The target is a DUF5678 domain-containing protein from a Cloacimonadota bacterium.

Target sequence: MEPSCEKFLRSIEDTKWVIQNLDSIKKKFKGKFIAVLNRKVIAHHKNIESLMSEVESKFPDDVEFITTEFIGLKEIKVIL

Starting minibinder sequence: DDDDEEMSKKELFKDLLLNIIYDVLKNIRILFYILAQIYKKSSKDDEEKEEAIEILEQAIEHMVNKVELQIKTMKNQLN

All structures and outcomes here are computed predictions, so real binding may differ.

## Variant 1: Tyr33Thr

For the Tyr33Thr variant, the predicted strength of binding grows. Tyr33, in the binder's first helix, rests against target Ser4, which the smaller threonine only grazes. Reduced contact does not itself explain the gain, though the bulky ring may fit poorly here. This variant becomes the incumbent, the best design so far and the base for further substitutions.

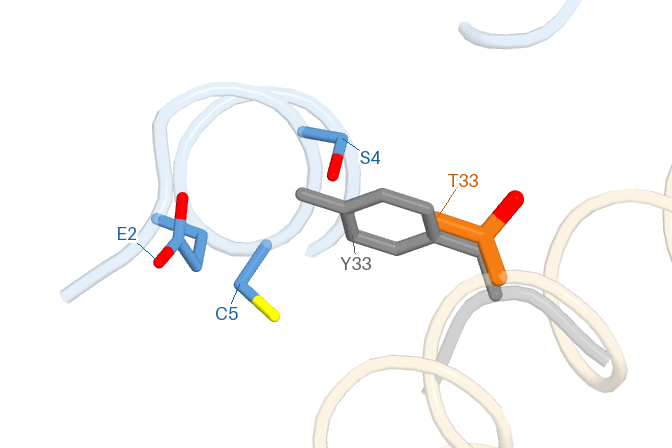
Tyr33Thr, with the old side chain in gray, the new one in orange and target Glu2, Ser4 and Cys5 in blue. The close-ups each come from a single predicted structure, whose polar contacts are dashed; some don't hold up in repeat predictions, and the text doesn't count them.

## Variant 2: Leu12Phe + Glu51Lys + Ile55Glu

With Leu12Phe + Glu51Lys + Ile55Glu, the binder is predicted to hold the target far less firmly. In the incumbent, Leu12 lies against target Phe70, and second-helix Ile55 against target Met1 and Cys5, while binder Glu51 makes no lasting contact. The variant cannot be placed reliably on the target. A charge replacing the nonpolar Ile55 is a plausible cause, but it is not tested alone. The incumbent stays.

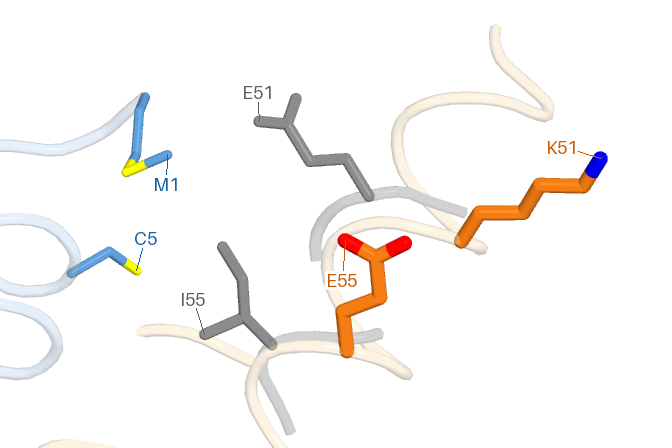
Ile55Glu and Glu51Lys, overlaid on the incumbent's pose, with target Met1 and Cys5.

## Variant 3: Asp15Gln + Asn76Val

After Asp15Gln + Asn76Val, the predicted affinity for the target is higher. First-helix Asp15 sits against target Phe33, Asn47 and Ile48. The longer, neutral glutamine occupies the same site and adds a hydrogen bond to the Ile48 backbone. In the second helix, valine preserves the contact with target Ile76 and offers it a nonpolar partner. Binder Lys41 also gains a salt bridge to target Glu2. Either substitution could be responsible, and both are carried forward.

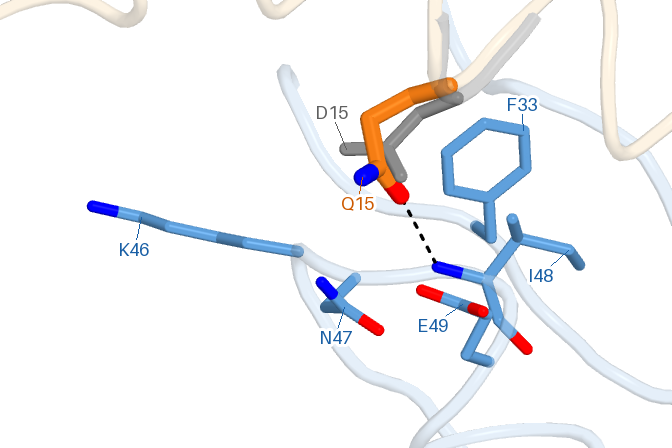
Asp15Gln among target Phe33, Asn47 and Ile48.

## Variant 4: Ile30Lys + Lys72Gln

The predicted effect of Ile30Lys + Lys72Gln on binding is detrimental. Binder Ile30 nestles against target Phe8 and Phe65. Lysine keeps Phe65 and hydrogen-bonds to the target's Glu64 backbone, but leaves Phe8, as does binder Met63. Binder Gln72 gives up the lysine's hydrogen bond to the target's Lys77 backbone and most of its contact with target Ile76. The new polar interaction probably cannot repay these losses, and neither substitution is kept.

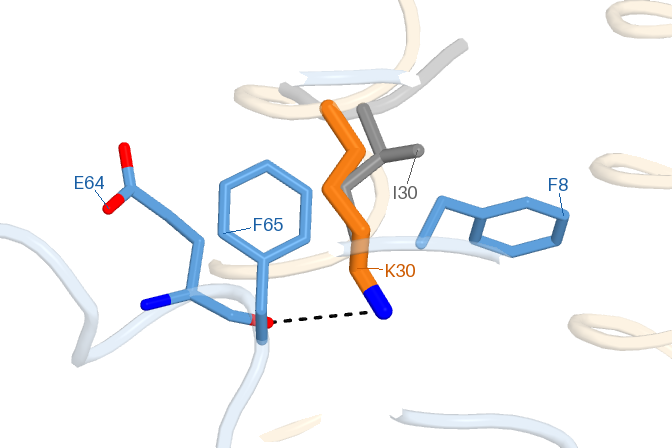
Ile30Lys beside target Phe8, Glu64 and Phe65.

## Variant 5: Asp23Glu

For the Asp23Glu variant, the modelled strength of binding persists at about the same level. Both acids merely brush target Thr68 from the first helix, so the extra length seems to matter little. A hydrogen bond appears between binder Lys66 and target Thr67 without evident benefit. The incumbent keeps Asp23.

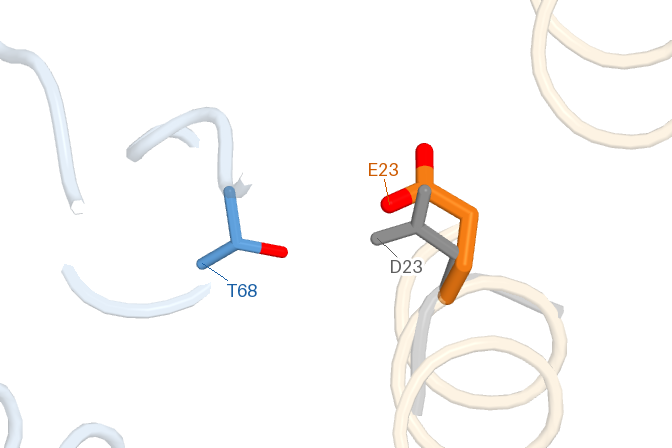
Asp23Glu near target Thr68.

## Variant 6: Arg29Lys + Thr73Ile

With Arg29Lys + Thr73Ile, the binder is expected to hold the target about as firmly. Binder Lys29 lies against target Glu64, as arginine does, and forms a salt bridge with it. Binder Ile73 keeps the threonine's contact with target Ile76 and also reaches target Phe70. However, binder Lys66 loses its hydrogen bond to the target's Thr68 backbone, so gains and losses may cancel. The incumbent is unchanged.

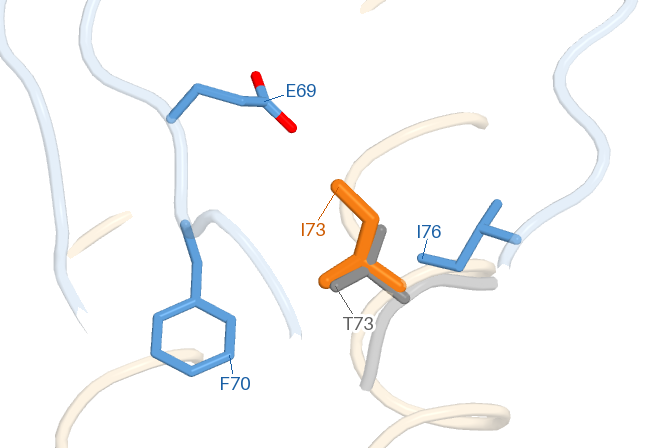
Thr73Ile with target Glu69, Phe70 and Ile76.

## Variant 7: Asn19His + Lys26Phe + Leu69Lys

After Asn19His + Lys26Phe + Leu69Lys, the computed affinity for the target is higher. Binder His19 retains the asparagine's contacts with target Phe33 and Ile48 and its hydrogen bond to target Thr68, while also settling against Thr68 and neighboring Glu69. Binder Phe26 stays beside target Glu64 and trades a hydrogen bond to the target's Ile66 backbone for nonpolar contact with target Met52 and Val63.

Binder Lys69 loses the leucine's contact with target Val78 and only skims target Ile19, and the salt bridge from binder Lys66 to target Glu69 disappears. Broader packing by the new rings plausibly outweighs these losses. All three substitutions enter the incumbent.

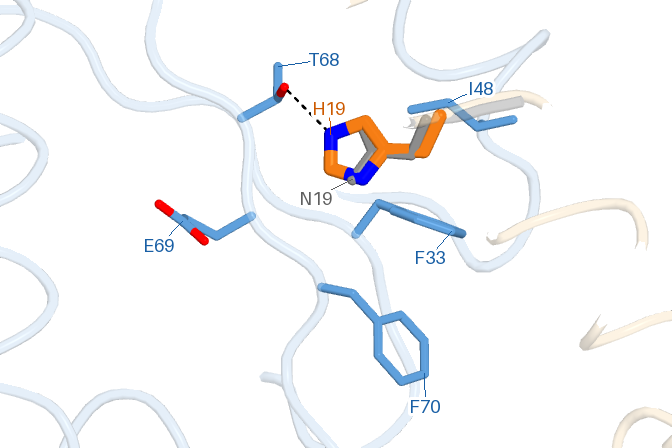
Asn19His among target Phe33, Ile48, Thr68 and Glu69.

## Variant 8: Gln58Leu

The computed effect of Gln58Leu on binding is roughly neutral. Both side chains lean on target Ile12 from the second helix. Leucine looks the better chemical match, but finds no additional partner, and binder Gln37 loses a hydrogen bond to target Ser4. The incumbent retains Gln58.

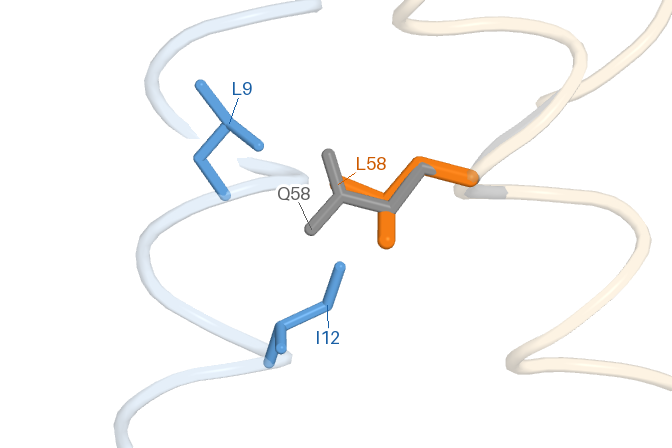
Gln58Leu beside target Leu9 and Ile12.

## Variant 9: Leu16Phe + His19Asn + Phe26Tyr

For the Leu16Phe + His19Asn + Phe26Tyr variant, the predicted strength of binding shrinks. Binder position 16 still touches target Phe33 and Phe70, and position 26 still meets target Met52, Val63 and Glu64. Restoring binder Asn19 preserves the hydrogen bond to target Thr68 but removes the packing against Thr68 and Glu69. This suggests that the histidine ring is useful, although added bulk at 16 or the hydroxyl at 26 could also hurt. The variant is set aside.

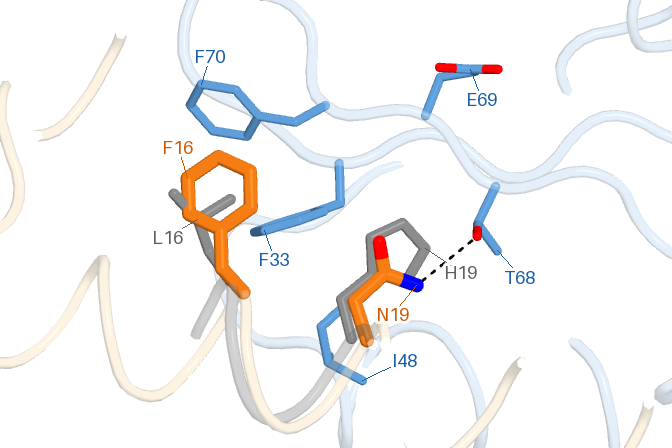
His19Asn and Leu16Phe with target Phe33, Ile48, Thr68, Glu69 and Phe70.

## Variant 10: Leu16Glu + Tyr22Glu + Gln37Asp

With Leu16Glu + Tyr22Glu + Gln37Asp, the binder's modelled hold on the target is much weaker. In the incumbent's first helix, Leu16 covers target Phe33 and Phe70, Tyr22 covers target Ile48 and Met52, and Gln37 meets target Glu2 and Ser4. No dependable arrangement emerges for the variant. Burying carboxylates against nonpolar groups is costly, and binder Asp37 may repel target Glu2, so any of the three could contribute. None is kept.

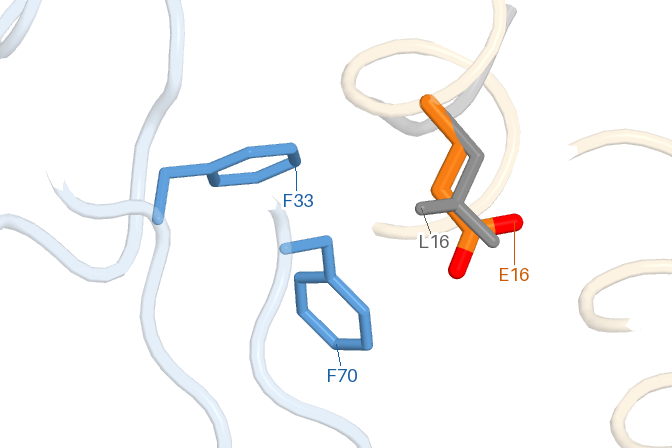
Leu16Glu, superimposed on the incumbent's pose, with target Phe33 and Phe70.

## Variant 11: Gln15His + Asp23Tyr

After Gln15His + Asp23Tyr, the expected affinity for the target is far lower. Binder His15 touches target Phe33, Asn47 and Ile48, but lacks the glutamine's hydrogen bond to the Ile48 backbone. Binder Tyr23 loses the aspartate's faint contact with target Thr68. Elsewhere, binder Ile30 parts from target Phe8, while binder Lys66 regains its salt bridge. A rigid ring at 15 may be unable to aim a donor as glutamine does, though the tyrosine could share the blame. The incumbent stands.

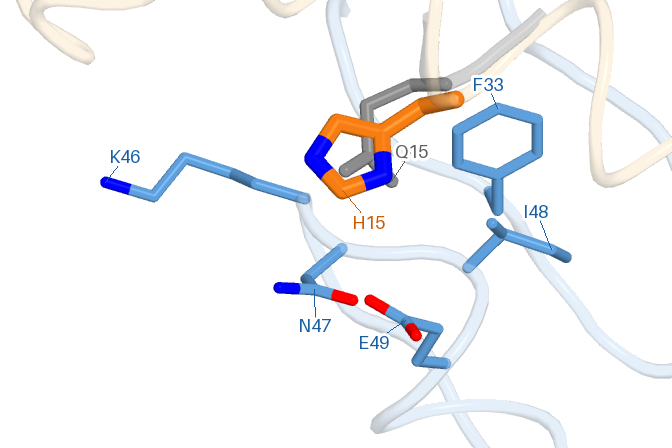
Gln15His beside target Phe33, Asn47 and Ile48.

## Variant 12: Leu12Arg + His19Asp + Thr33Asp

The modelled effect of Leu12Arg + His19Asp + Thr33Asp on binding is strongly detrimental. The complex is too uncertain to read new contacts from, so only the old ones offer clues. Charges replace binder Leu12, which meets target Phe70, and binder His19, which meets the target's nonpolar Phe33 and Ile48 and acidic Glu69. Aspartate seems especially ill suited to that setting. Binder Thr33 hardly reaches target Ser4, making its replacement harder to judge. All three are discarded.

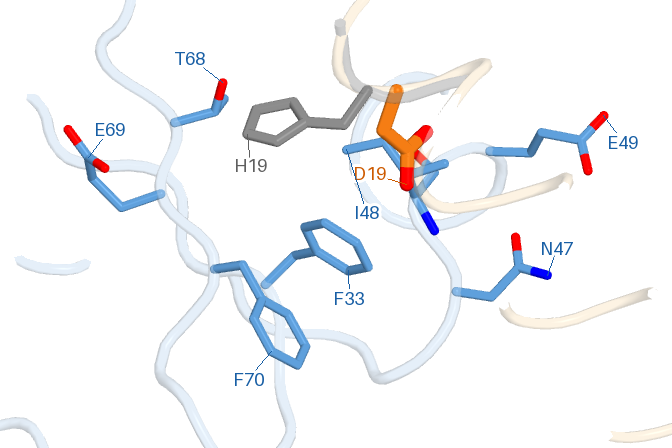
His19Asp, overlaid on the incumbent's pose, with target Phe33, Ile48, Thr68 and Glu69.

## Variant 13: Arg29Lys + Ala59Gly

For the Arg29Lys + Ala59Gly variant, the computed strength of binding stays about level. Either basic side chain at binder position 29 forms a salt bridge with target Glu64. In the second helix, glycine removes the methyl group resting on target Phe8, and binder His62 also leaves that ring. Binder Ile34 now touches it, perhaps compensating. The incumbent is retained.

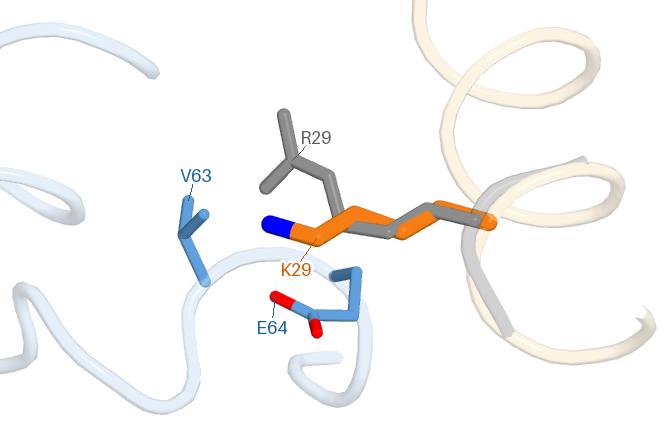
Arg29Lys next to target Val63 and Glu64.

## Variant 14: Phe26Leu

With Phe26Leu, the binder is predicted to hold the target about as firmly. Leucine keeps the contacts with target Val63 and Glu64 but no longer reaches target Met52. Nearby, binder Tyr22 picks up target Glu49, and binder Asp23 hydrogen-bonds to target Thr68. An aromatic ring therefore seems dispensable at this position, although Phe26 remains in the incumbent.

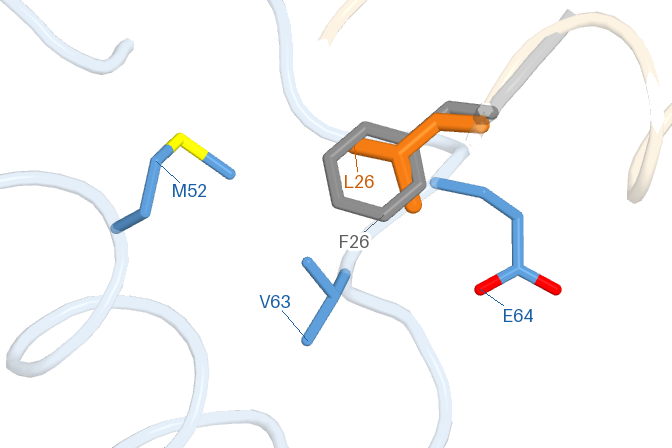
Phe26Leu with target Met52, Val63 and Glu64.

## Variant 15: Gln15Lys + Arg29Glu

After Gln15Lys + Arg29Glu, the predicted affinity for the target is much lower. The incumbent's Gln15 hydrogen-bonds to the target's Ile48 backbone, and its Arg29 pairs with target Glu64. The variant has no trustworthy placement. Reversing the charge at 29 probably turns attraction into repulsion, while lysine at 15 would bring a charge close to target Phe33. Their effects cannot be separated, and neither is adopted.

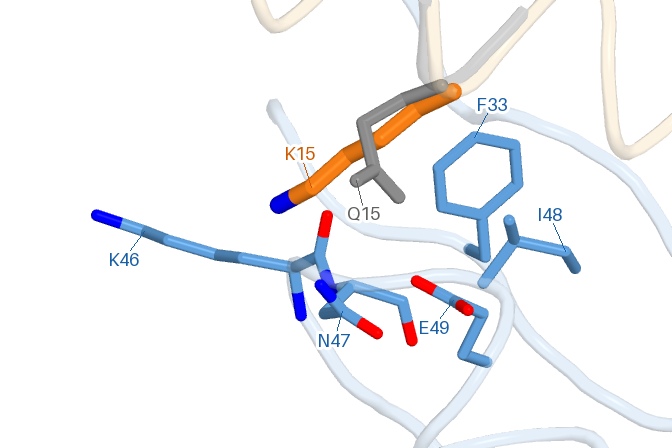
Gln15Lys, superimposed on the incumbent's pose, with target Phe33, Asn47 and Ile48.

## Variant 16: Leu18Ile + His19Tyr + Gln77Phe

The expected effect of Leu18Ile + His19Tyr + Gln77Phe on binding is detrimental. Binder Ile18 keeps target Ile48 but loses target Glu49. Binder Tyr19 hydrogen-bonds to the target's Thr68 backbone and reaches target Leu80 while leaving target Glu69. Late in the second helix, Gln77 touches target Phe70 and Gly72 and hydrogen-bonds to the backbone of target Leu73 and Lys74. Phenylalanine cannot make those bonds and lies on target Ile76 instead. Losing this polar anchor is a plausible part of the cost. The incumbent stays.

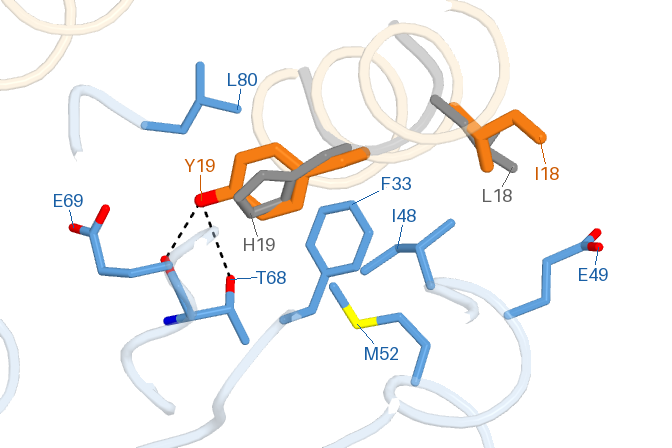
His19Tyr and Leu18Ile among target Phe33, Ile48, Glu49, Thr68 and Leu80.

## Variant 17: Glu5Lys

For the Glu5Lys variant, the predicted strength of binding persists with little change. Glu5, in the loop before the binder's first helix, only grazes target Lys46, and lysine finds no consistent partner. The charge reversal is probably tolerated because it lies at the fringe of the interface. It is not carried forward.

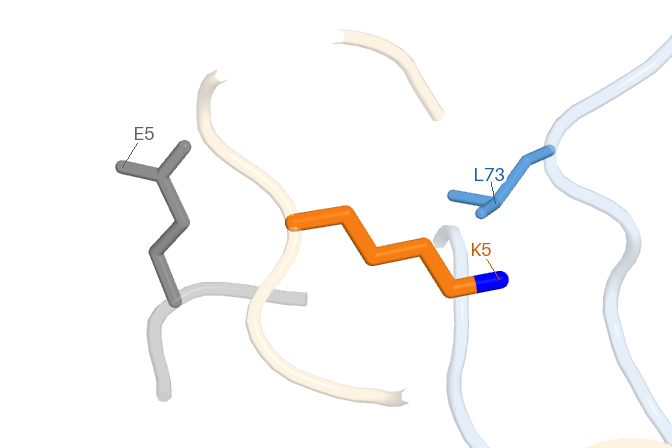
Glu5Lys, with the earlier binder overlaid on the variant's pose and target Leu73 drawn.

## The final design and what the target favors

The best design overall is variant 7, which carries Asp15Gln + Asn19His + Lys26Phe + Tyr33Thr + Leu69Lys + Asn76Val. It is predicted to bind far better than the starting minibinder, and its interface is modelled with confidence.

Final sequence: DDDDEEMSKKELFKQLLLHIIYDVLFNIRILFTILAQIYKKSSKDDEEKEEAIEILEQAIEHMVNKVEKQIKTMKVQLN

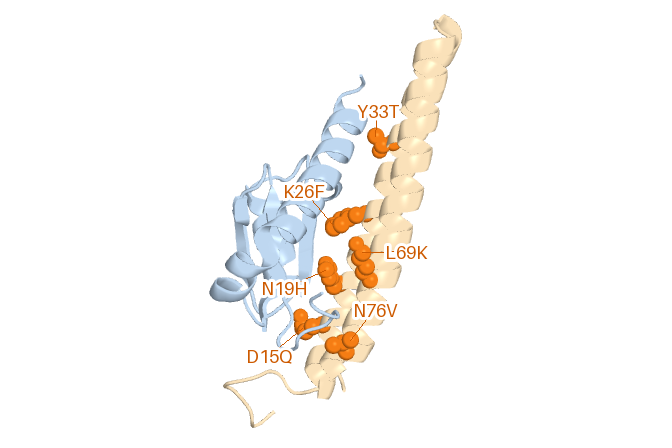
The final complex, with the target in pale blue, the binder in pale orange and the side chains that differ from the start as orange spheres.

The predictions favor a first helix that covers the target's nonpolar surface: Leu12 and Leu16 on target Phe70, Leu18 and Tyr22 on target Ile48, phenylalanine or leucine at 26 on target Val63, and Ile30 on target Phe8 and Phe65. The second helix extends this cover, with Ile55 on target Met1 and Cys5, and Val76 on target Ile76.

They also favor well-placed polar groups: glutamine at binder position 15 for the target's Ile48 backbone, histidine at 19 for target Thr68, and glutamine at 77 for the backbone of target Leu73 and Lys74. Arginine or lysine at 29 suits target Glu64. At binder position 33, the small threonine is preferred to tyrosine, the only gain traced to a single substitution.

The things to avoid are inferred from combined substitutions: new charges at binder packing positions 12, 16, 19, 22, 30 and 55, acids facing target Glu2 or Glu64, and replacement of the hydrogen-bonding glutamines at binder positions 15 and 77.